A nanobody against a low molecular weight phosphatase family protein

A phenylalanine on a surface loop was the most distinctive residue of the site studied here. It lay beside an aspartate, among other loops bearing aliphatic and polar side chains, on a target from the low molecular weight phosphatase family. All structures and binding outcomes described here were computed, not measured.

Target sequence: MKKKINVLFVCIANSCRSQMAEALFNELASNYAVDATAASAGTVPADDVNPSALKVLKELNIDHHSDPKILSDEMMSEADVIISMGCMASDFCPVTFIPKTQDWRINDPVSHPIEKFREVRDVIKEKVDILLQELSKSEK

Starting nanobody: EVQLVESGGGLVQPGRSLTLSCAASGFTNDNYVMGWYRQAPGKQRELVAAIYFGGTTYADSVKGRFTISRDNAKNSIYLQMNSLRPEDTALYYCAAYDNYEPEMYWGQGTQVTVSS

Predicted structure:
Amino acid sequence: MKKKINVLFVCIANSCRSQMAEALFNELASNYAVDATAASAGTVPADDVNPSALKVLKELNIDHHSDPKILSDEMMSEADVIISMGCMASDFCPVTFIPKTQDWRINDPVSHPIEKFREVRDVIKEKVDILLQELSKSEK
Amino acid sequence: EVQLVESGGGLVQPGRSLTLSCAASGFTNDNYVMGWYRQAPGKQRELVAAIYFGGTTYADSVKGRFTISRDNAKNSIYLQMNSLRPEDTALYYCAAYDNYEPEMYWGQGTQVTVSS
């Protein structure tokens, strides 16, 4: 096995999009021939994960147990891949200057009905599957 | 159109306090990050503090001395700056980021000078 791949998902609050991405990545990683794990962080973290985000993950039988936490320099330096959920247009999100950063530009479902959370969850799941496929191809 | 208007800057002696205010207008929703940046002469602009719903963050250099707060009824944020030091001298910008329709907005800046 090659080195474990660390993926870092970032949004502003770390309460919804990045939490869903972390959960989906870690759930789906076992379906691929790659040793990879994800964490998530926020630049202005909320107190708690959004309940609707937890609910739509539970609909896929994912019991997610993580808390919002502040993005640190250590986390950015230790990550092999950094994924912004859409905050790179913001100066409040310092990952813009890091070459290993990608921007997924995921719509924020906060303040929308639960159906928007399901839509966003499904978009994130598709992008996670593609990312895991690419990471498994680079494992030789 | 979103507009941000800062006030409260000035000349103060070291160890004193100052409160900055930023009045915002033109928001179409409540999904905005708001905060304060500063830029000292010859330095890069740096985040001082930010607030988003109930969450806050601070630069290490100001933790314990500065407090950000938000009054949603007035669409305003405040920066309470206590125990001011000469190194806090900078142009302080109010900033906002629309997290719903991604765009960054900036105020004109208000000067804070800490000198004996």
């Amino acid at each position: 096995m090659k080195k474990k791949i660390n993926v870092l998902f970032v949004c502003i609050a770390n309460s919804c999009r990045s939490q869903m991405a972390e959960a989906l990545f870690n759930e789906l990683a076992s379906n691929y021939a790659v040793d990879a794990t994800a964490a998530s962080a926020g630049t202005v973290p909320a107190d708690d994960v959004n309940p609707s985000a937890l609910k739509v993950l539970k609909e896929l039988n994912i019991d997610h147990h993580s808390d919002p936490k502040i993005l640190s320099d250590e986390m950015m330096s230790e990550a092999d891949v950094i994924i912004s959920m859409g905050c790179m247009a913001s100066d409040f999100c310092p990952v813009t200057f890091i070459p290993k950063t990608q921007d997924w530009r995921i719509n924020d479902p906060v303040s929308h009905p639960i159906e928007k959370f399901r839509e966003v969850r499904d978009v994130i799941k598709e992008k996670v599957d593609i990312l895991l496929q690419e990471l498994s191809k680079s494992e030789k | 159109e979103v507009q941000l208007v800062e006030s409260g800057g000035g000349l103060v002696q070291p160890g004193r306090s100052l409160t900055l205010s930023c009045a915002a207008s033109g928001f179409t929703n409540d999904n905005y990050v708001m905060g304060w940046y500063r830029q000292a002469p010859g330095k890069q602009r740096e985040l001082v503090a930010a607030i988003y719903f109930g969450g806050t963050t601070y630069a290490d250099s100001v933790k314990g001395r500065f407090t950000i707060s938000r009054d949603n009824a007035k669409n305003s944020i405040y920066l309470q700056m206590n125990s001011l030091r000469p190194e806090d001298t900078a142009l302080y910008y109010c900033a906002a980021y629309d997290n719903y329709e991604p765009e960054m907005y900036w105020g004109q800046g208000t000067q804070v000078t800490v000198s004996s």

Numbering runs sequentially along each chain and follows no antibody scheme. In the starting model, the target's Phe92 was surrounded by the nanobody's Val33, Tyr37, Leu47, Ala50, Tyr97 and Met104. Each candidate was made by mutating the reference, the best nanobody so far, and was compared with it.

The first candidate combined F53E, G55N and N99L. Phe53 had rested on target Val110, Gly55 had grazed target Val44 and Pro45, and Asn99 had hydrogen-bonded to target Asp108. It came out behind in the prediction. No reliable pose emerged, though leucine could not have kept that side-chain hydrogen bond, and glutamate is a poor partner for valine.

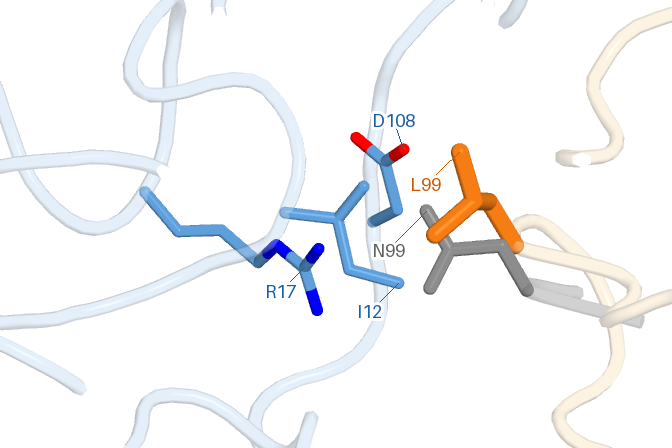
N99L near target Ile12, Arg17 and Asp108, with the old side chain gray, the new one orange and target residues blue. The close-ups each come from a single predicted structure, whose polar contacts are dashed; only those that persist from model to model count as bonds in the text.

G35P and T57L replaced a glycine at the edge of target Phe92 and a threonine lying against target Val44. The pair was predicted to weaken binding. The new contacts were uncertain, but proline may have disturbed the nanobody's strand.

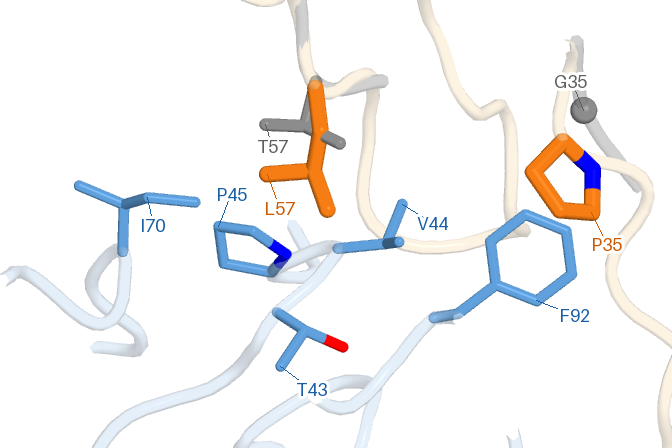
T57L and G35P, overlaid on the reference pose, near target Val44, Ile70 and Phe92.

D30E, Y52E and Y97R altered all three binding loops. Asp30 had brushed target Ser111, and Tyr52 had covered target Ile12, Ala13 and Val44. Tyr97 had lain against target Ile12, Ala89, Ser90 and Phe92, bonding to the backbone of Gly86. This candidate was expected to be a much weaker binder. It could not be placed reliably, perhaps because charges had replaced rings on a largely nonpolar surface.

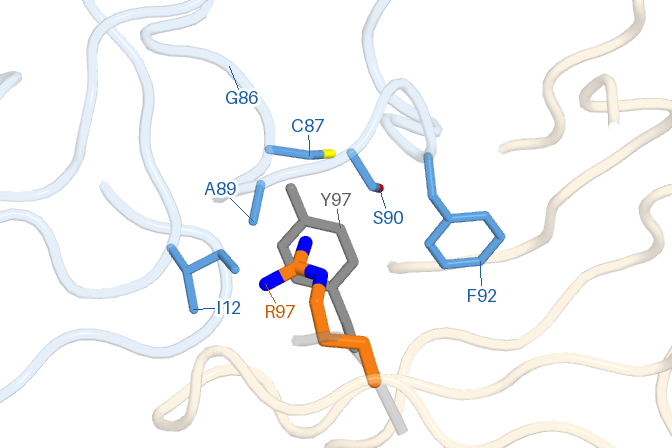
Y97R among target Ile12, Gly86, Ala89 and Phe92.

Y52I and Y97T exchanged the same tyrosines, both touching target Ile12, for smaller uncharged residues. The candidate was predicted to bind more weakly. Its pose was unresolved, but the shorter side chains plausibly covered less of the target.

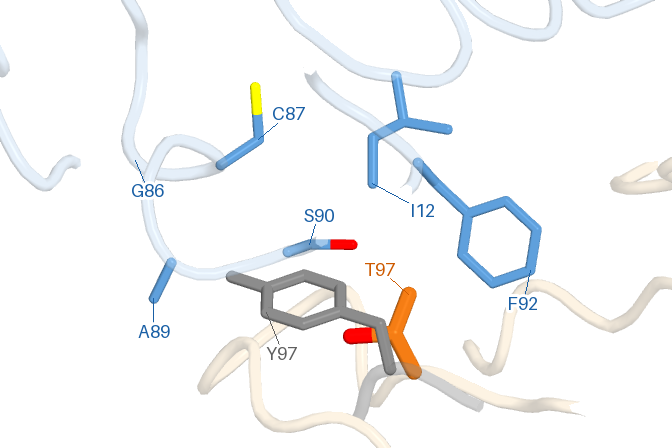
Y97T beside target Ile12, Ser90 and Phe92.

N31K, F53I and G55L came next. Asn31 had hydrogen-bonded to target Asp108, while Phe53 had met target Val110 and Gly55 had skirted target Val44 and Pro45. The prediction put this candidate far behind. Without a dependable structure the cause remained open, although offering the aspartate a positive charge was evidently not enough.

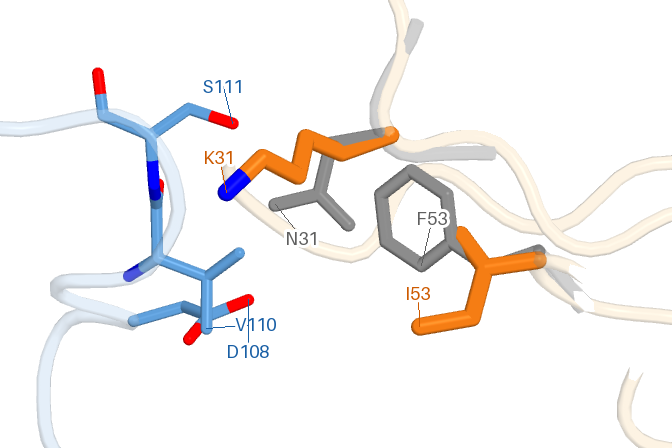
N31K and F53I, overlaid on the reference pose, near target Asp108, Val110 and Ser111.

A95M, N99Q and M104L all fell in CDR3. Ala95 had just reached target Phe92, Asn99 had bonded to target Asp108, and Met104 had leaned on target Asp91 and Phe92. Together they were predicted to weaken binding greatly. No clear pose was found, and crowding by the larger residue at position 95 was only one possible reason.

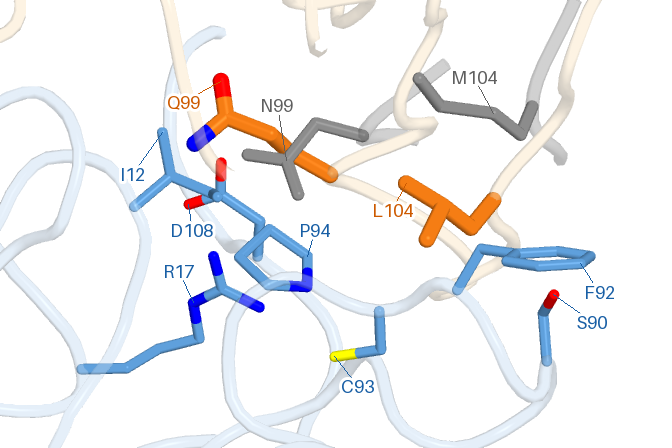
N99Q and M104L near target Ile12, Phe92 and Asp108.

V33A and T57V changed a valine touching target Ile12 and Phe92 and the threonine on target Val44. The result was expected to be a far weaker binder. Its contacts were undetermined, but trimming Val33 may have left a gap in the nonpolar center of the interface.

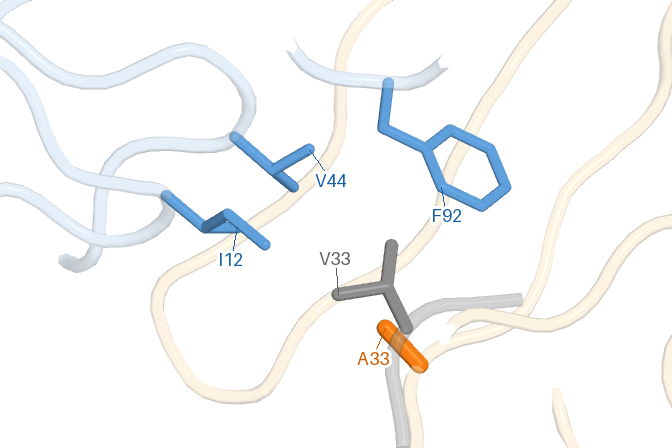
V33A, overlaid on the reference pose, with target Ile12, Val44 and Phe92.

A50L, A96I and Y97S converged on target Phe92, which Ala50 and Tyr97 had pressed against and Ala96 had scarcely reached. This candidate came out far behind in the prediction, with no trustworthy pose. Adding bulk in one place and removing a ring in another probably misshaped the pocket for the phenylalanine.

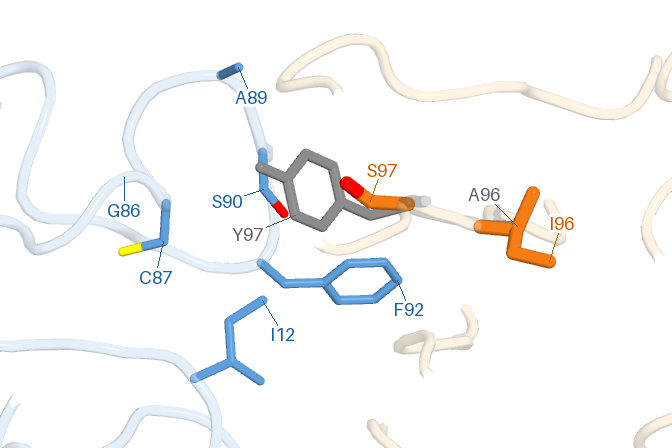
Y97S and A96I, overlaid on the reference pose, near target Ile12, Ser90 and Phe92.

Y52H and T57V, still made on the starting design, replaced the tyrosine over target Ile12, Ala13 and Val44 and the threonine also touching Val44. The candidate was predicted to bind more tightly and became the reference. His52 kept target Ala13 and Val44, and the nanobody's Val57, Val33 and Ala50 all met that valine, although Asn99 lost its bond to target Asp108. Better nonpolar enclosure of Val44 was a likely reason. Since T57V had also accompanied V33A, suspicion for that earlier loss fell on the alanine.

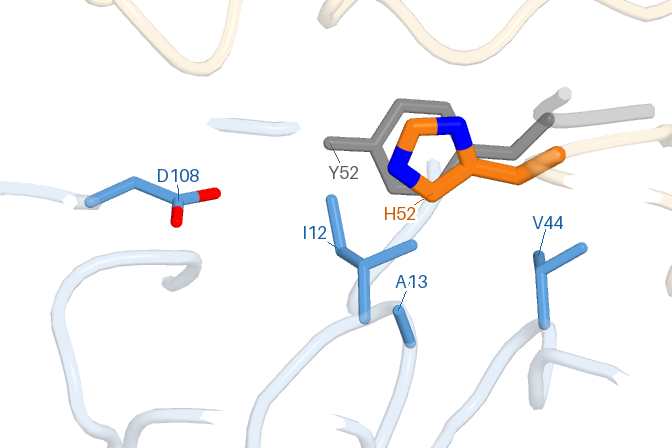
Y52H near target Ile12, Ala13 and Val44.

Y97F and M104Q followed. Tyr97 had touched target Ile12, Ser90 and Phe92 and bonded to the backbone of Gly86, while Met104 had lain on target Asp91 and Phe92. The pair was predicted to strengthen binding and was carried forward. Phe97 gave up the hydrogen bond but kept the packing and added target Ala89. Gln104 hydrogen-bonded to target Ser90 and the backbone of Asp91. A plain ring may have suited the nonpolar center, and an amide the polar rim, but their contributions were not separated.

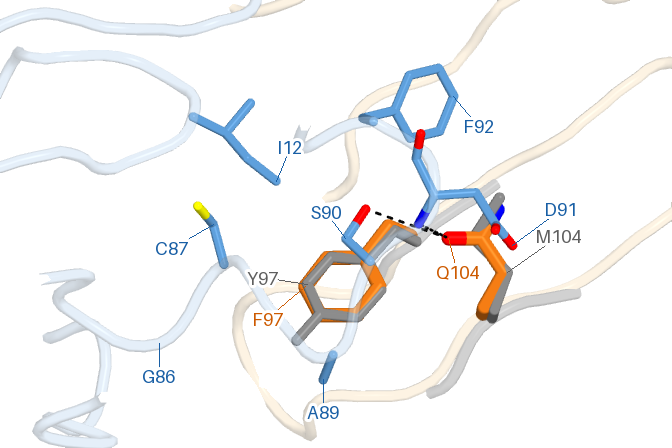
Y97F and M104Q with target Ile12, Ala89, Ser90, Asp91 and Phe92.

V33H and Y100H put histidines where Val33 had contacted target Ile12, Val44 and Phe92, and where Tyr100 had contacted target Ser111 and His112. This candidate was predicted to bind much more weakly. It had no settled pose, but a larger, polar ring probably fitted badly in the valine's place.

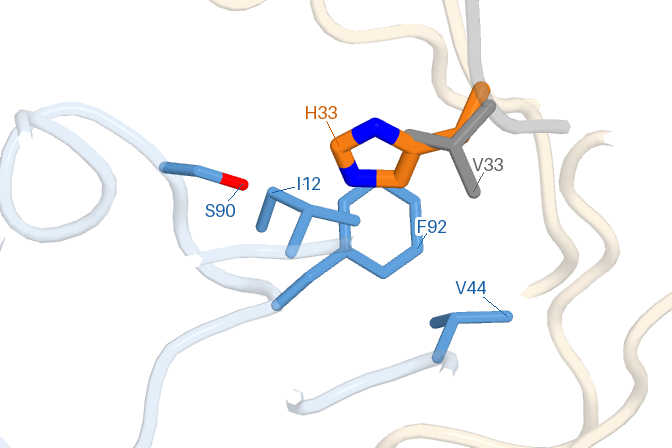
V33H among target Ile12, Val44 and Phe92.

G54D, G55S and P102A lay at the periphery. Gly54 had grazed target Asp47, Gly55 had skimmed the target loop from Val44 to Asp47, and Pro102 had made no lasting contact. The candidate came out ahead in the prediction and became the reference. Ser55 hydrogen-bonded to the backbone of target Pro45, whereas Asp54 found no steady partner and Ala102 only brushed target Gly86 and Ala89. Elsewhere Tyr37 gained a bond to the backbone of target Phe92, Asp30 lost one to target Ser111, and some packing shifted. The serine's bond was a plausible contributor, though it was not tested alone.

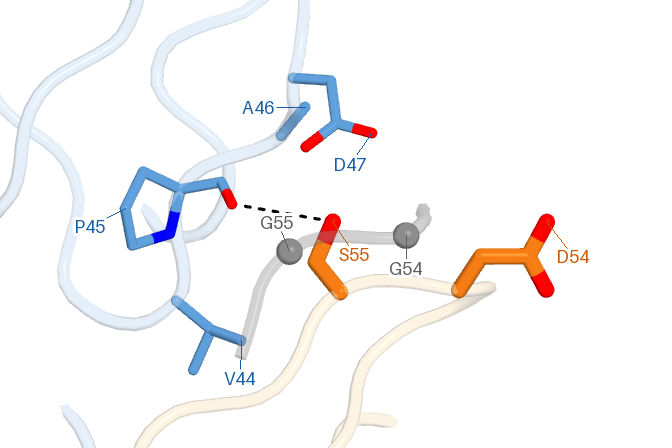
G55S and G54D beside target Val44, Pro45, Ala46 and Asp47.

N31D and F97Y changed the asparagine bonded to target Asp108 and the ring lying among target Ile12, Cys87, Ala89, Ser90 and Phe92. They were predicted to weaken binding sharply. Asp31 placed a negative charge near target Asp108, suggesting repulsion. Tyr97 recovered its bond to target Gly86 but left Ile12, and the nanobody's Trp106 lost a bond to target Asp91.

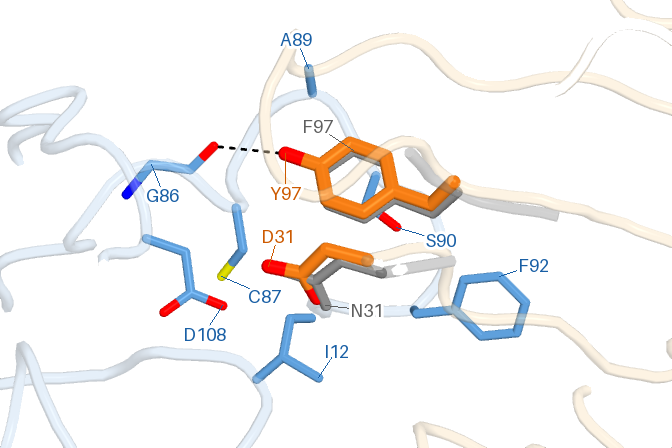
F97Y and N31D with target Ile12, Gly86, Phe92 and Asp108.

N31T and I51P replaced the same partner of target Asp108 and an isoleucine marginally touching target Val44. A much weaker binder was expected, and its placement was unclear. Threonine may have been too short for the bond, or proline may have distorted the base of CDR2.

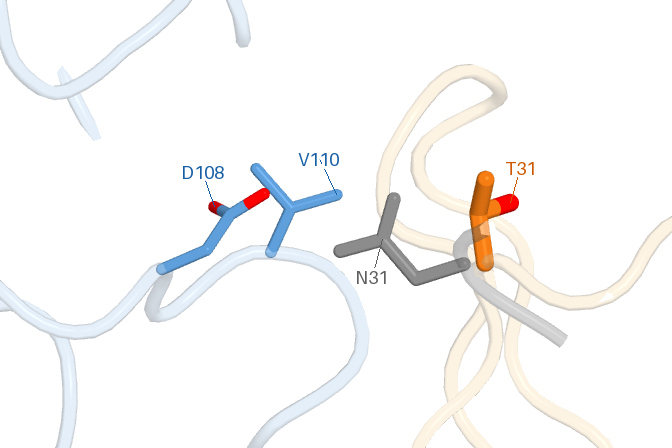
N31T near target Asp108 and Val110.

D30A and G35R altered residues in faint contact with target Ser111 and Phe92, respectively. In the prediction this candidate fell far behind. No firm pose resulted, but arginine probably lacked room so close to the phenylalanine.

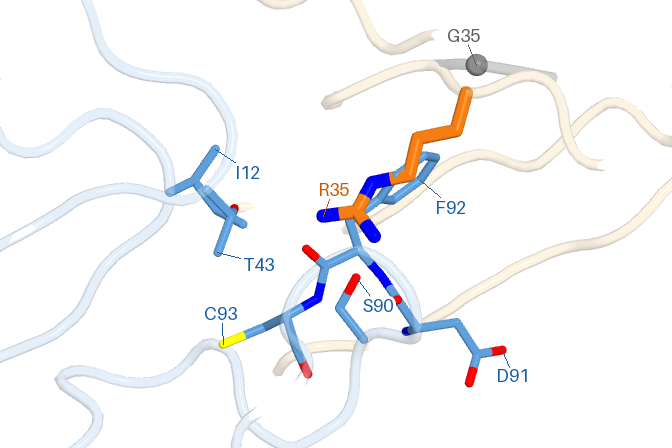
G35R, overlaid on the reference pose, near target Ile12, Asp91 and Phe92.

S55N, N99L and A102F were tried together. Ser55 had bonded to target Pro45, Asn99 had touched target Ile12 and was again bonded to Asp108, and Ala102 had skirted target Gly86 and Ala89. The candidate was predicted to bind more weakly. Asn55 rested on target Pro45 and Ala46, Leu99 on target Ile12, and Phe102 on target Gly86 and Arg105, while Phe97 lost its contact with Ile12. The added packing apparently did not repay the lost hydrogen bonds.

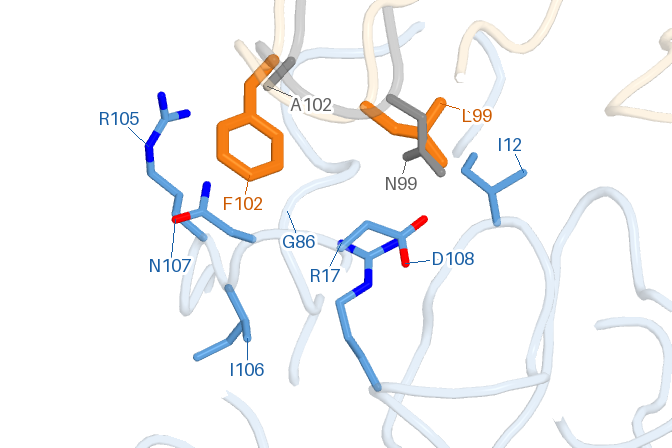
A102F and N99L near target Ile12, Gly86, Arg105 and Asp108.

H52Y and F97Y restored the original tyrosines, where His52 had touched target Ile12 and Val44, and Phe97 had spanned target Ile12 and the Phe92 loop. The candidate came out far behind in the prediction. Tyr52 added target Ala13, and Tyr97 bonded to target Gly86 but lost Ile12 and Cys87. The nanobody's Asn99 and Tyr100 also lost packing, suggesting that the larger side chains had unsettled CDR3.

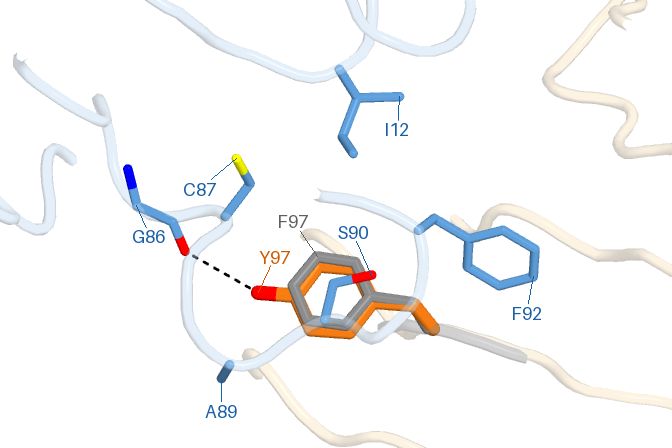
F97Y among target Ile12, Gly86, Cys87 and Phe92.

H52V, V57I and Q104K changed the histidine on target Ile12 and Val44, the valine on target Val44 and Ile70, and the glutamine bonded to target Ser90 and Asp91. This set was predicted to weaken binding greatly and gave no reliable pose. Lost ring packing or lost amide bonds could have outweighed any attraction between the lysine and target Asp91.

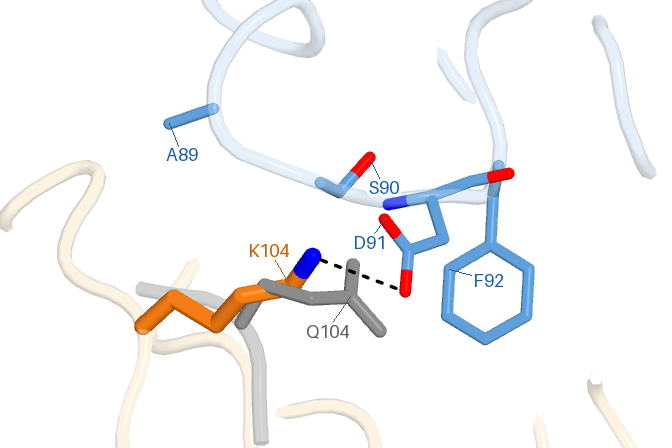
Q104K beside target Ala89, Ser90, Asp91 and Phe92.

The best design overall carried Y52H, G54D, G55S, T57V, Y97F, P102A and M104Q. It was expected to be a much stronger binder than the starting nanobody, with moderate confidence in its modelled interface.

Final nanobody: EVQLVESGGGLVQPGRSLTLSCAASGFTNDNYVMGWYRQAPGKQRELVAAIHFDSTVYADSVKGRFTISRDNAKNSIYLQMNSLRPEDTALYYCAAFDNYEAEQYWGQGTQVTVSS

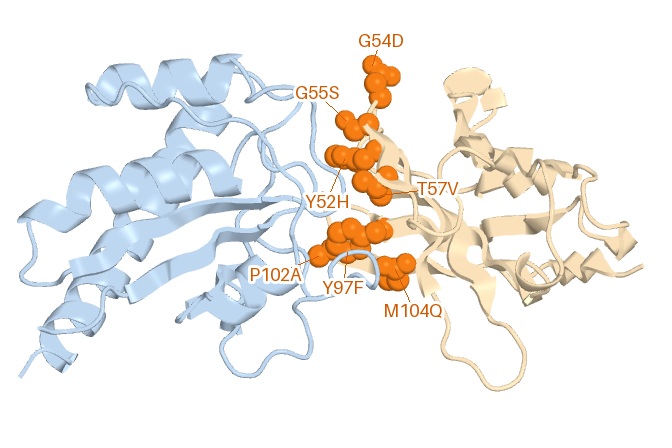
The final complex, with the target pale blue, the nanobody pale orange and side chains that differ from the start as orange spheres.

The predictions favored a binder that enclosed target Phe92 with Val33, Tyr37, Leu47, Ala50, Ala95 and Phe97, keeping the small residues small and position 97 aromatic, preferably without a hydroxyl. They favored a compact ring at position 52 and a small nonpolar residue at 57 against target Val44, with the aromatic Phe53 and Tyr100 over target Val110. At the rim they preferred neutral hydrogen-bonding groups: Asn31 and Asn99 for target Asp108, Ser55 for the backbone of target Pro45, Gln104 for target Ser90 and Asp91, and Trp106 for that same aspartate. Although mutations were always tested in groups, the predictions argued against charge or extra bulk in the Phe92 pocket, an acid facing target Asp108, proline at binder positions 35 and 51, and trading rim hydrogen bonds for nonpolar contact.